Designing an antibody Fv against a phage ABA sandwich domain protein

The site on this phage ABA sandwich domain-containing protein, from an unclassified Novosphingobium, posed a problem of mixed chemistry. Alanines, leucines and prolines lay among charged lysines and glutamates, so a binder had to cover nonpolar surface while accommodating the charges beside it. All structures and binding outcomes described here were computed, not measured.

Target sequence: MSDTRQALEEAFKAIYPEPSREWETWDGARIAEQREEDKASFMRWNDWRICKEARFRRFLDAEAWTDAAMCLVPESHRIVTLTEHVDRGGWYVKLAVHSPHKALPAVEAPTLALALAQACLKARENGDG

Starting Fv: VH: QVQLLESGAVLARPGTSVKISCKASGFDIKTKTMHWVKQRPGQGLEWIGGNLALDGYVMYDPKFQGRVTITADTSTSTVFMELSSLRSEDTAVYYCARELNYNFAYWGQGTLVTVSS VL: DIQMTQSPSSLSASVGDRVTITCKASQDIYNNLSWYQQKPEKAPKSLIYYADTLVDGVPSRFSGSGSGTDYTLTISSLQPEDFATYYCLQNDDSPLTFGGGTKVEIK

Predicted starting complex, target first:
Amino acid sequence: MSDTRQALEEAFKAIYPEPSREWETWDGARIAEQREEDKASFMRWNDWRICKEARFRRFLDAEAWTDAAMCLVPESHRIVTLTEHVDRGGWYVKLAVHSPHKALPAVEAPTLALALAQACLKARENGDG
Amino acid sequence: QVQLLESGAVLARPGTSVKISCKASGFDIKTKTMHWVKQRPGQGLEWIGGNLALDGYVMYDPKFQGRVTITADTSTSTVFMELSSLRSEDTAVYYCARELNYNFAYWGQGTLVTVSS
Amino acid sequence: DIQMTQSPSSLSASVGDRVTITCKASQDIYNNLSWYQQKPEKAPKSLIYYADTLVDGVPSRFSGSGSGTDYTLTISSLQPEDFATYYCLQNDDSPLTFGGGTKVEIK
């Protein structure tokens, strides 16, 4: 129970990290040189992220693990396969990028919520180099 | 920069166990999928298993199920592979690898395990 | 389990030759295939992922193609540093499976 909540919280933080408060520490010259559209765009994105986190946390508090995990699915992706392995236990999930369409590798975990979270983390992962 | 540093070579006797480590630097292993790959001398590559440290769930190749245990310590950024009931066919180089963009983008230097007959 | 049949198992070629290595999967793997180069006593190096996407820093003479069950690695003009063993890997479904490898020797 707490292990599932913790895993979902860690996945959310990795997928939707809090922005740094760099805009609060920007000097006046840098802030004045940024176009108002750039600032407005950031604020819209941050408002959207805060609302997404609030929904995610409501599901966590209700112990609605699958619904919480569904919040992690990126808008650029969709779920193309969900299957429970009745004989060995566990869940099989495949995501796809939907423009252009790319089917992604399957992910397997003990519960649907954890399989979704893991699939979403892999989908979010960026190259470090 | 990303680096994977494996523990040193091991000489072991049949029937014993070995635990090798893979220390990651330049990234947090908590949300990354880490894999182990076996290569016998003069032979090809063979996937052993992999896990995302997030939930501790490990997928294993059935050939290794029951003898291999893959674990992670996120506080030290280290992944481990323990192989028990060693046999001569377990003599191999064991690589850890980090998955990125659905491929094994970073590899450890390999750990040679030699099981004396 | 998904079987990966890689061919040829070895080949000899001259510098400048076009080299083609193939991997055939026992079922559709939806382009979830990567290619690796391994030189003696070294760890493998990633060349291509998602069947045709070149890893940053890999020379453009390397290319990947294919779909469904049939995939190909091509080296358009073989160079002396390309002497190595090449492996494909399907990662569409567990267990992940490598091809048997192709040793490329320079004539």
């Amino acid at each position: 129970m707490s292990d599932t909540r913790q895993a979902l919280e860690e996945a959310f933080k990795a997928i939707y990290p809090e922005p740094s408060r760099e805009w609060e520490t920007w000097d006046g010259a840098r802030i004045a040189e940024q176009r108002e559209e750039d600032k407005a765009s950031f604020m819209r994105w941050n408002d959207w992220r805060i609302c997404k986190e609030a929904r995610f946390r409501r599901f966590l508090d209700a112990e609605a693990w699958t619904d919480a995990a569904m919040c992690l699915v990126p808008e650029s992706h969709r779920i193309v396969t969900l299957t429970e392995h009745v004989d060995r236990g566990g869940w099989y999930v495949k995501l796809a990028v939907h423009s252009p369409h790319k089917a992604l590798p399957a992910v397997e975990a003990p519960t649907l919520a954890l399989a979704l979270a893991q699939a979403c983390l892999k989908a979010r992962e960026n190259g470090d180099g | 920069q990303v680096q994977l540093l494996e523990s040193g070579a091991v000489l072991a006797r049949p029937g014993t166990s070995v635990k090798i480590s893979c220390k990651a630097s330049g990234f947090d292993i908590k949300t990354k999928t880490m894999h182990w790959v076996k290569q016998r001398p003069g032979q090809g590559l063979e996937w052993i298993g992999g896990n995302l440290a997030l939930d501790g769930y490990v997928m294993y190749d059935p050939k290794f199920q029951g003898r291999v245990t893959i674990t992670a310590d996120t506080s030290t950024s280290t992944v481990f592979m323990e192989l028990s009931s060693l046999r001569s066919e377990d003599t191999a180089v064991y690589y850890c690898a980090r998955e990125l963009n659905y491929n094994f983008a970073y590899w450890g230097q390999g750990t040679l395990v030699t099981v004396s007959s | 389990d998904i079987q990966m049949t890689q061919s040829p198992s070895s080949l000899s070629a001259s510098v400048g030759d076009r080299v083609t290595i193939t991997c055939k999967a026992s079922q559709d793997i939806y382009n979830n295939l990567s290619w690796y180069q391994q030189k003696p006593e070294k760890a493998p190096k990633s060349l291509i992922y998602y069947a045709d996407t070149l890893v940053d820093g890999v020379p453009s003479r390397f290319s990947g193609s294919g779909s469904g069950t049939d995939y190909t690695l091509t080296i358009s003009s073989l160079q002396p540093e390309d002497f190595a063993t090449y492996y494909c890997l399907q990662n569409d479904d567990s267990p992940l499976t490598f091809g048997g490898g192709t040793k490329v020797e320079i004539k």

Binder residues are marked HC (heavy chain) or LC (light chain), and unmarked residues belong to the target. Numbering is sequential along each chain and follows no antibody scheme.

Round 1. HC F27P had a predicted consequence for complex formation: a loss. HC F27, in CDR-H1, had only grazed D128, and the variant could not be placed on the target with confidence. So slight a contact explained little, although proline may have distorted the loop. The mutation was discarded.

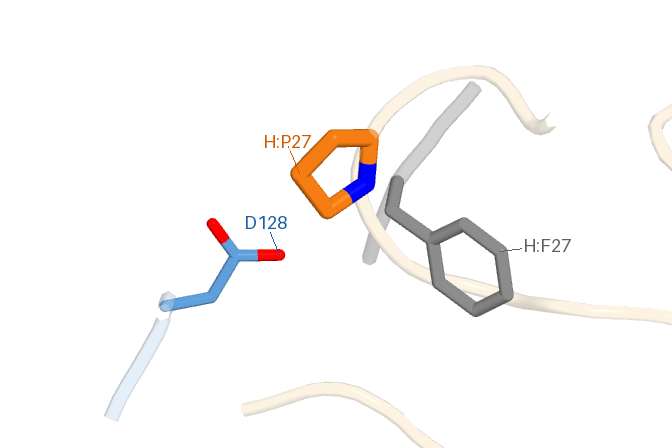
HC F27P laid onto the earlier pose near D128, with the old side chain gray, the new one orange and target residues blue. Here and below, any dashes link polar atoms that lie close in one sampled model; only those that persist from model to model count as bonds in the text.

Round 2. The HC T33A variant was predicted to be far less able to bind the target. HC T33, in CDR-H1, had rested against the helical residue K122, whereas the alanine variant had no reliable pose. Threonine's branched side chain may have filled space or supported the loop in a way that a methyl group could not. Threonine stayed.

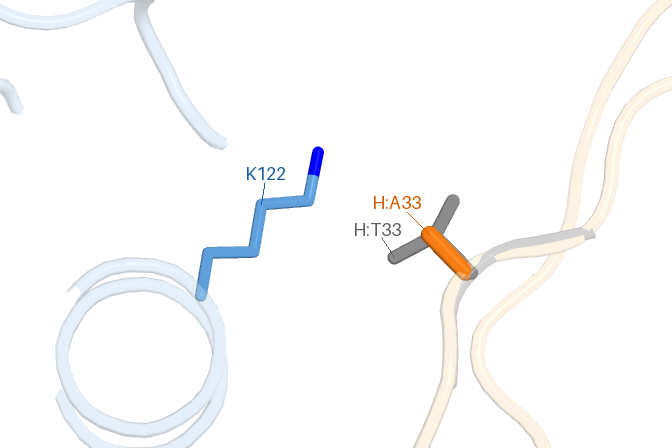
HC T33A laid onto the earlier pose beside K122.

Round 3. As for HC Y102D, the binder ended up with weaker predicted binding. This CDR-H3 tyrosine had lain against L104, P105 and K122 and hydrogen-bonded to the backbone of K122 and A123. The variant's pose was uncertain, but a short, charged aspartate probably could neither cover that surface nor reach those backbone groups. The starting design remained the best so far.

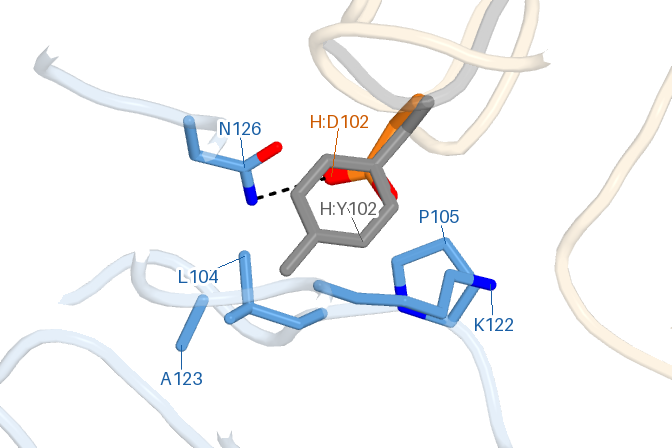
HC Y102D with L104, P105, K122, A123 and N126.

Round 4. HC K30L brought a computed gain in complex formation. The CDR-H1 lysine had both packed against E10 and formed a salt bridge with it. Leucine kept only the packing, and HC L54 lost contact with L121. The contacts alone did not explain the gain, but an exposed salt bridge is often worth little because water competes for both charges. This variant became the best design so far.

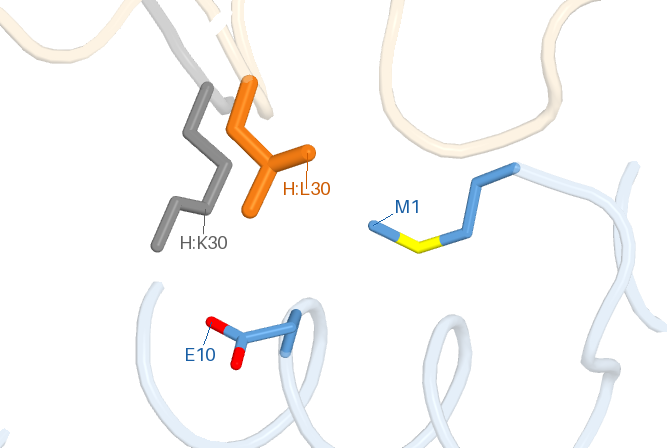
HC K30L with M1 and E10.

Round 5. The HC D55N variant was expected to be less able to bind. In the best design so far, this CDR-H2 aspartate touched P110 and L114. Asparagine kept L114 and added a hydrogen bond to Q118, but left P110, while LC N91 lost contact with P105. Removing the charge and adding a hydrogen bond was apparently not enough, and the mutation was dropped.

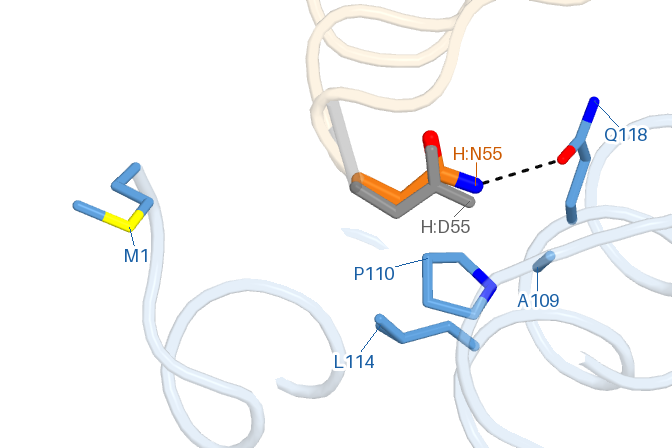
HC D55N with P110, L114 and Q118.

Round 6. With HC D55V, predicted binding ended up about as good as before. Valine packed against Q118 instead of P110 and L114, and neighboring HC L54 picked up A11. The small nonpolar side chain seemed to trade one set of contacts for another of similar worth. It was not carried forward.

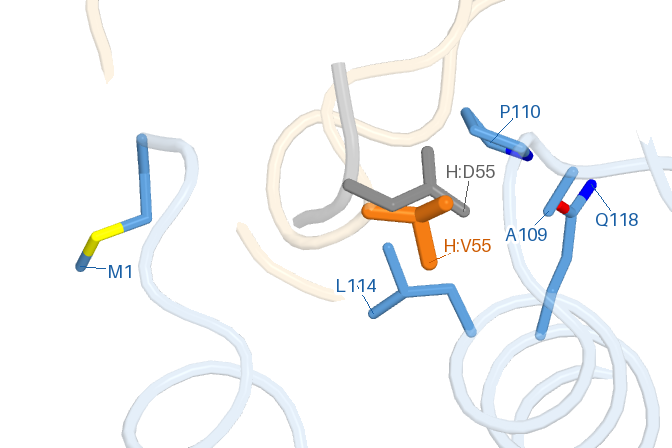
HC D55V with P110, L114 and Q118.

Round 7. HC Y106K made no appreciable difference to modelled complex formation. The CDR-H3 tyrosine had only brushed D128 and G129 at the target's C-terminus, and lysine made no lasting contact despite the nearby acid. Elsewhere, HC D55 gained a hydrogen bond to Q118, while packing was lost between HC E99 and K122 and between LC N91 and P105. The position appeared peripheral, and tyrosine was retained.

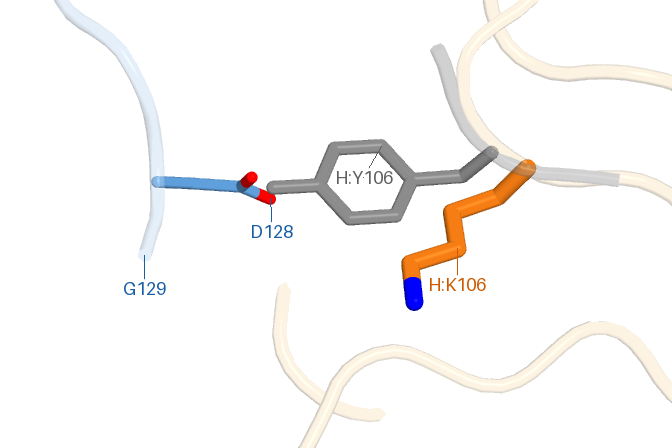
HC Y106K with D128 and G129.

Round 8. The HC L30R variant was predicted to be much less able to bind. Leucine's contact with E10 disappeared, and arginine found no steady partner. HC E99 also lost its packing against K122, and new contacts with E125, L121 and Q118 elsewhere did not compensate. Together with round 4, this suggested that the position suited a compact nonpolar residue better than a long cation, although it did not explain the size of the drop. Leucine stayed.

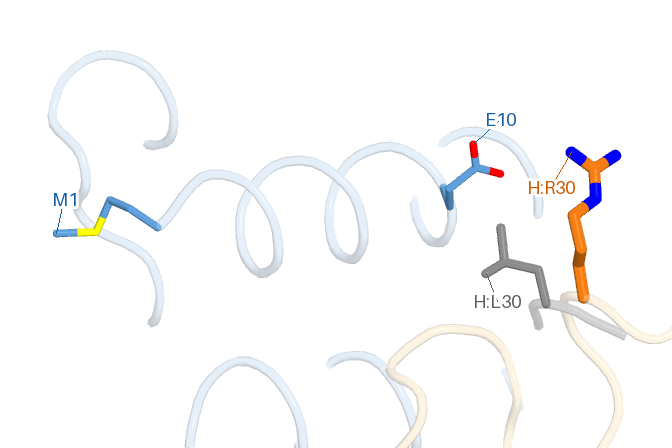
HC L30R with M1 and E10.

Round 9. As for HC D55I, the binder ended up binding better in the prediction. Isoleucine gave up aspartate's contact with P110 but packed against both L114 and Q118, one helical turn apart. HC L52 shifted from Q118 to L121, HC L54 gained A11, and HC T33 regained K122, while HC E99 and LC N91 lost packing contacts. One carbon larger than valine and without asparagine's polar amide, isoleucine probably had the reach and character to cover this helix face. HC K30L/D55I became the best design so far.

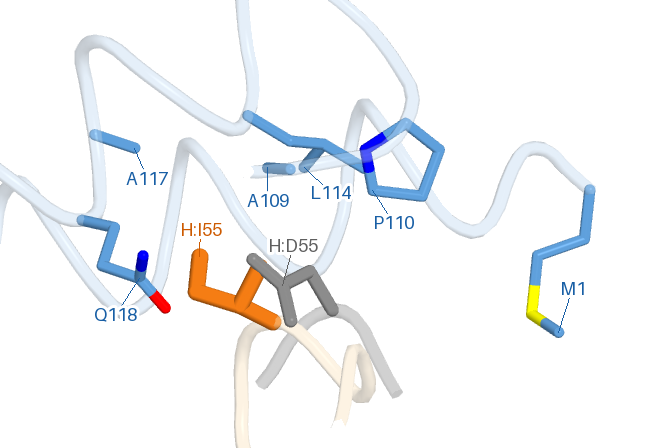
HC D55I with P110, L114, A117 and Q118.

Round 10. HC L54K led to a large predicted loss in complex formation. This CDR-H2 leucine had sat against A7, E10 and A11 on the target's N-terminal helix, and the lysine variant yielded no trustworthy pose. Pressing a charge against two alanines would plausibly cost more than a pairing with E10 could repay. The mutation was discarded.

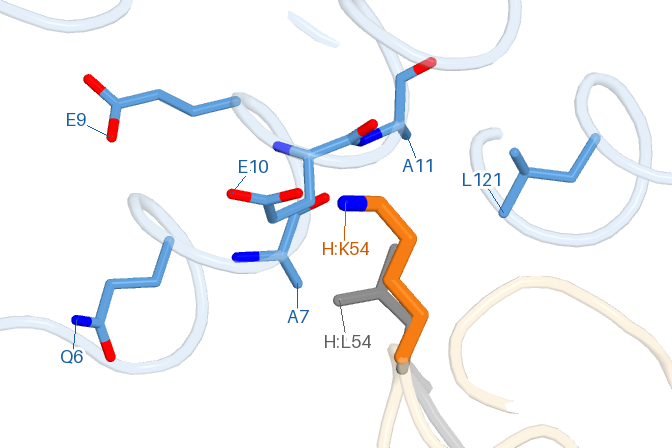
HC L54K laid onto the earlier pose near A7, E10, A11 and L121.

Round 11. The HC L54Y variant was computed to be less able to bind. Tyrosine kept A7, reached L121 and hydrogen-bonded to the backbone of Q118, but gave up E10 and A11. HC L52 moved from L121 to Q118, HC I55 lost Q118, and HC T33 lost K122. The larger ring appeared to displace its neighbors, which a new bond from LC Y50 to the A103 backbone did not offset. Leucine was kept.

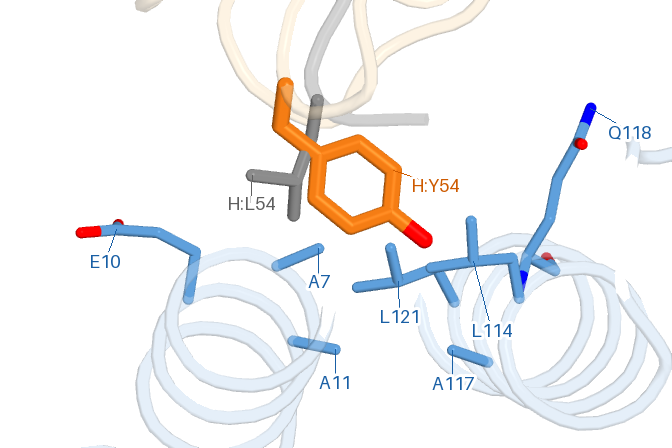
HC L54Y with A7, E10, A11, Q118 and L121.

Round 12. With HC L54F, the binder ended up with poorer predicted binding. Phenylalanine touched A7, A11 and L121 but not E10. Again HC L52 moved from L121 to Q118 and HC T33 lost K122, although HC K32 gained a salt bridge with E125. Since this ring lacked tyrosine's hydroxyl, aromatic bulk was the likely shared difficulty. The mutation was dropped.

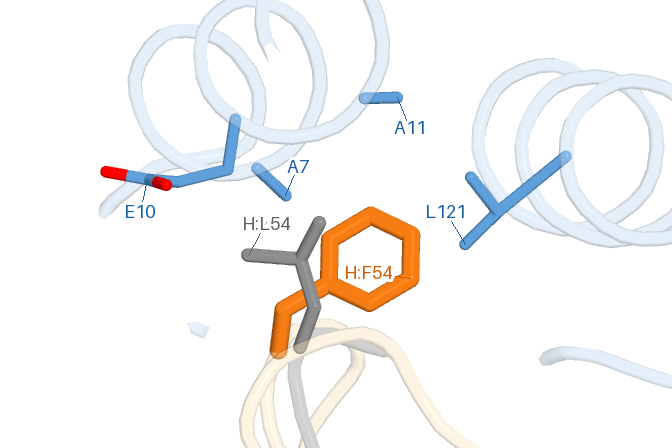
HC L54F with A7, E10, A11 and L121.

Round 13. LC Y30F left modelled complex formation essentially unchanged. Either ring at this CDR-L1 position packed against A103 in a target loop, suggesting that the hydroxyl contributed little. Elsewhere, HC Y102 gained contact with N126 and lost its hydrogen bond to the K122 backbone. The best design so far kept its tyrosine.

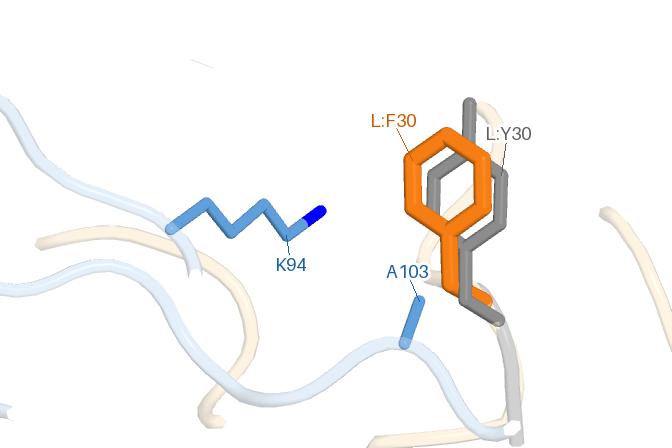
LC Y30F with K94 and A103.

Round 14. The HC L100T variant was expected to be about as able to bind as before. The CDR-H3 leucine had rested on G127, whereas threonine only skimmed E125. Packing against this terminal stretch of the target seemed to be worth little. The mutation was not adopted.

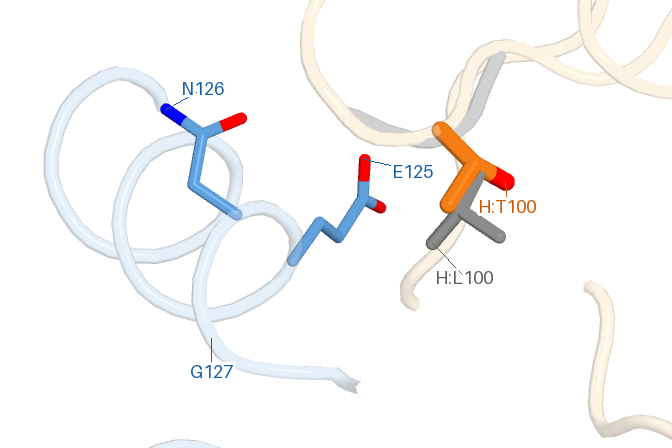
HC L100T with E125, N126 and G127.

Round 15. As for HC L54G, the binder ended up binding far worse in the model. Glycine scarcely reached A7 and E10 and lost A11 altogether. New contacts from HC L52 to Q118, and from HC N101 and HC Y102 to N126, did not make up for it. Removing the side chain probably left the alanine patch uncovered and may also have loosened the loop. Leucine, a closer fit than either ring, lysine or glycine, remained.

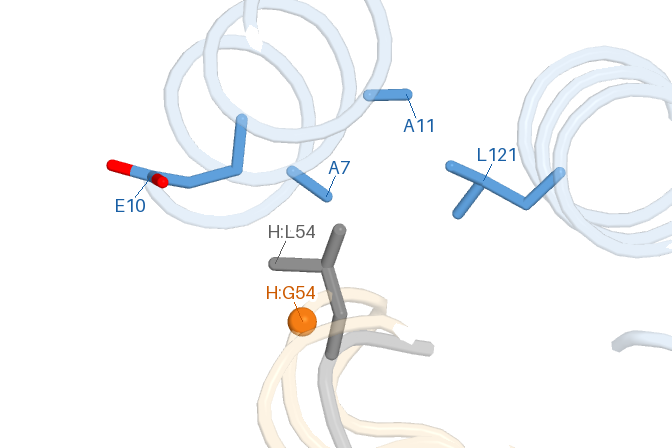
HC L54G with A7, E10, A11 and L121.

Round 16. HC Y57L produced a predicted loss in complex formation. The CDR-H2 tyrosine had spanned E108, A109 and P110 at the end of a target strand, but leucine touched only A109 and Q118. HC M59 lost E108, HC L54 traded A7 for L121, and other contacts shifted. A flat ring likely covered the strand and proline better than a branched chain could, and tyrosine was retained.

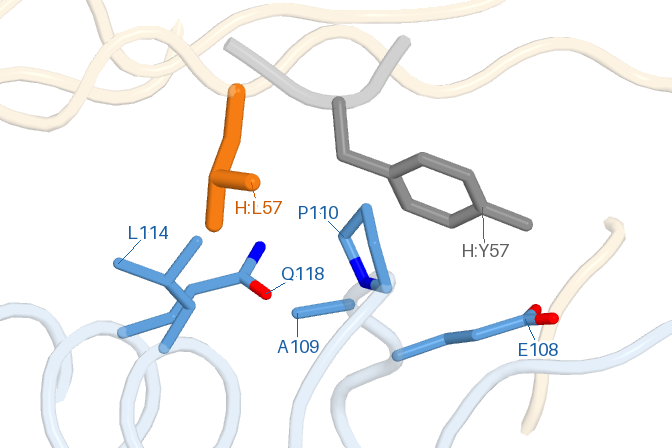
HC Y57L with E108, A109, P110 and Q118.

Round 17. The HC N101K variant was predicted to be about equally able to bind. At this CDR-H3 position, asparagine and lysine alike made only glancing contact with E125. An opposite charge nearby did not produce a salt bridge, and the mutation was not kept.

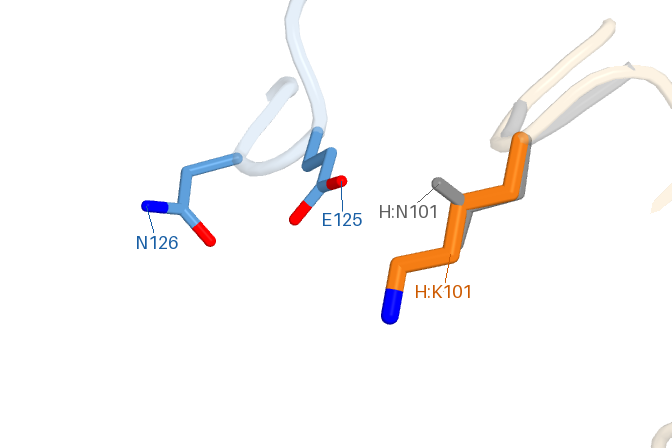
HC N101K with E125 and N126.

The best design overall was HC K30L/D55I, from round 9. Its predicted binding was far better than that of the starting Fv, although its modelled interface carried only moderate confidence.

Final Fv: VH: QVQLLESGAVLARPGTSVKISCKASGFDILTKTMHWVKQRPGQGLEWIGGNLALIGYVMYDPKFQGRVTITADTSTSTVFMELSSLRSEDTAVYYCARELNYNFAYWGQGTLVTVSS VL: DIQMTQSPSSLSASVGDRVTITCKASQDIYNNLSWYQQKPEKAPKSLIYYADTLVDGVPSRFSGSGSGTDYTLTISSLQPEDFATYYCLQNDDSPLTFGGGTKVEIK

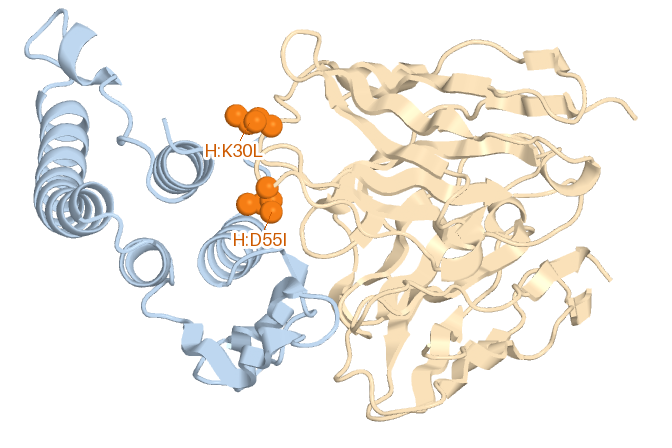
The final complex, with the target pale blue, the binder pale orange and the side chains of HC K30L/D55I as orange spheres.

Taken together, the predictions favored well-sized nonpolar side chains against the target's helices: leucine at HC 54 over A7, E10 and A11, and isoleucine at HC 55 across L114 and Q118. Leucine was also preferred at HC 30, although it made no firm target contact in the final model. The predictions further favored keeping HC T33 against K122, the ring of HC Y57 over E108 to P110, and HC Y102 between P105 and K122, where it also bonded to the target backbone. Salt bridges from HC E99 to K122 and from LC D92 to K94 were present in the final model, but their worth was not tested.

HC 100, HC 101, HC 106 and LC 30 tolerated the substitutions tried. The predictions argued against rings, lysine or glycine at HC 54, long cations at HC 30, asparagine at HC 55, proline at HC 27, and smaller replacements at HC 33, HC 57 and HC 102. Nowhere did adding a positive charge near one of the target's acids improve predicted binding.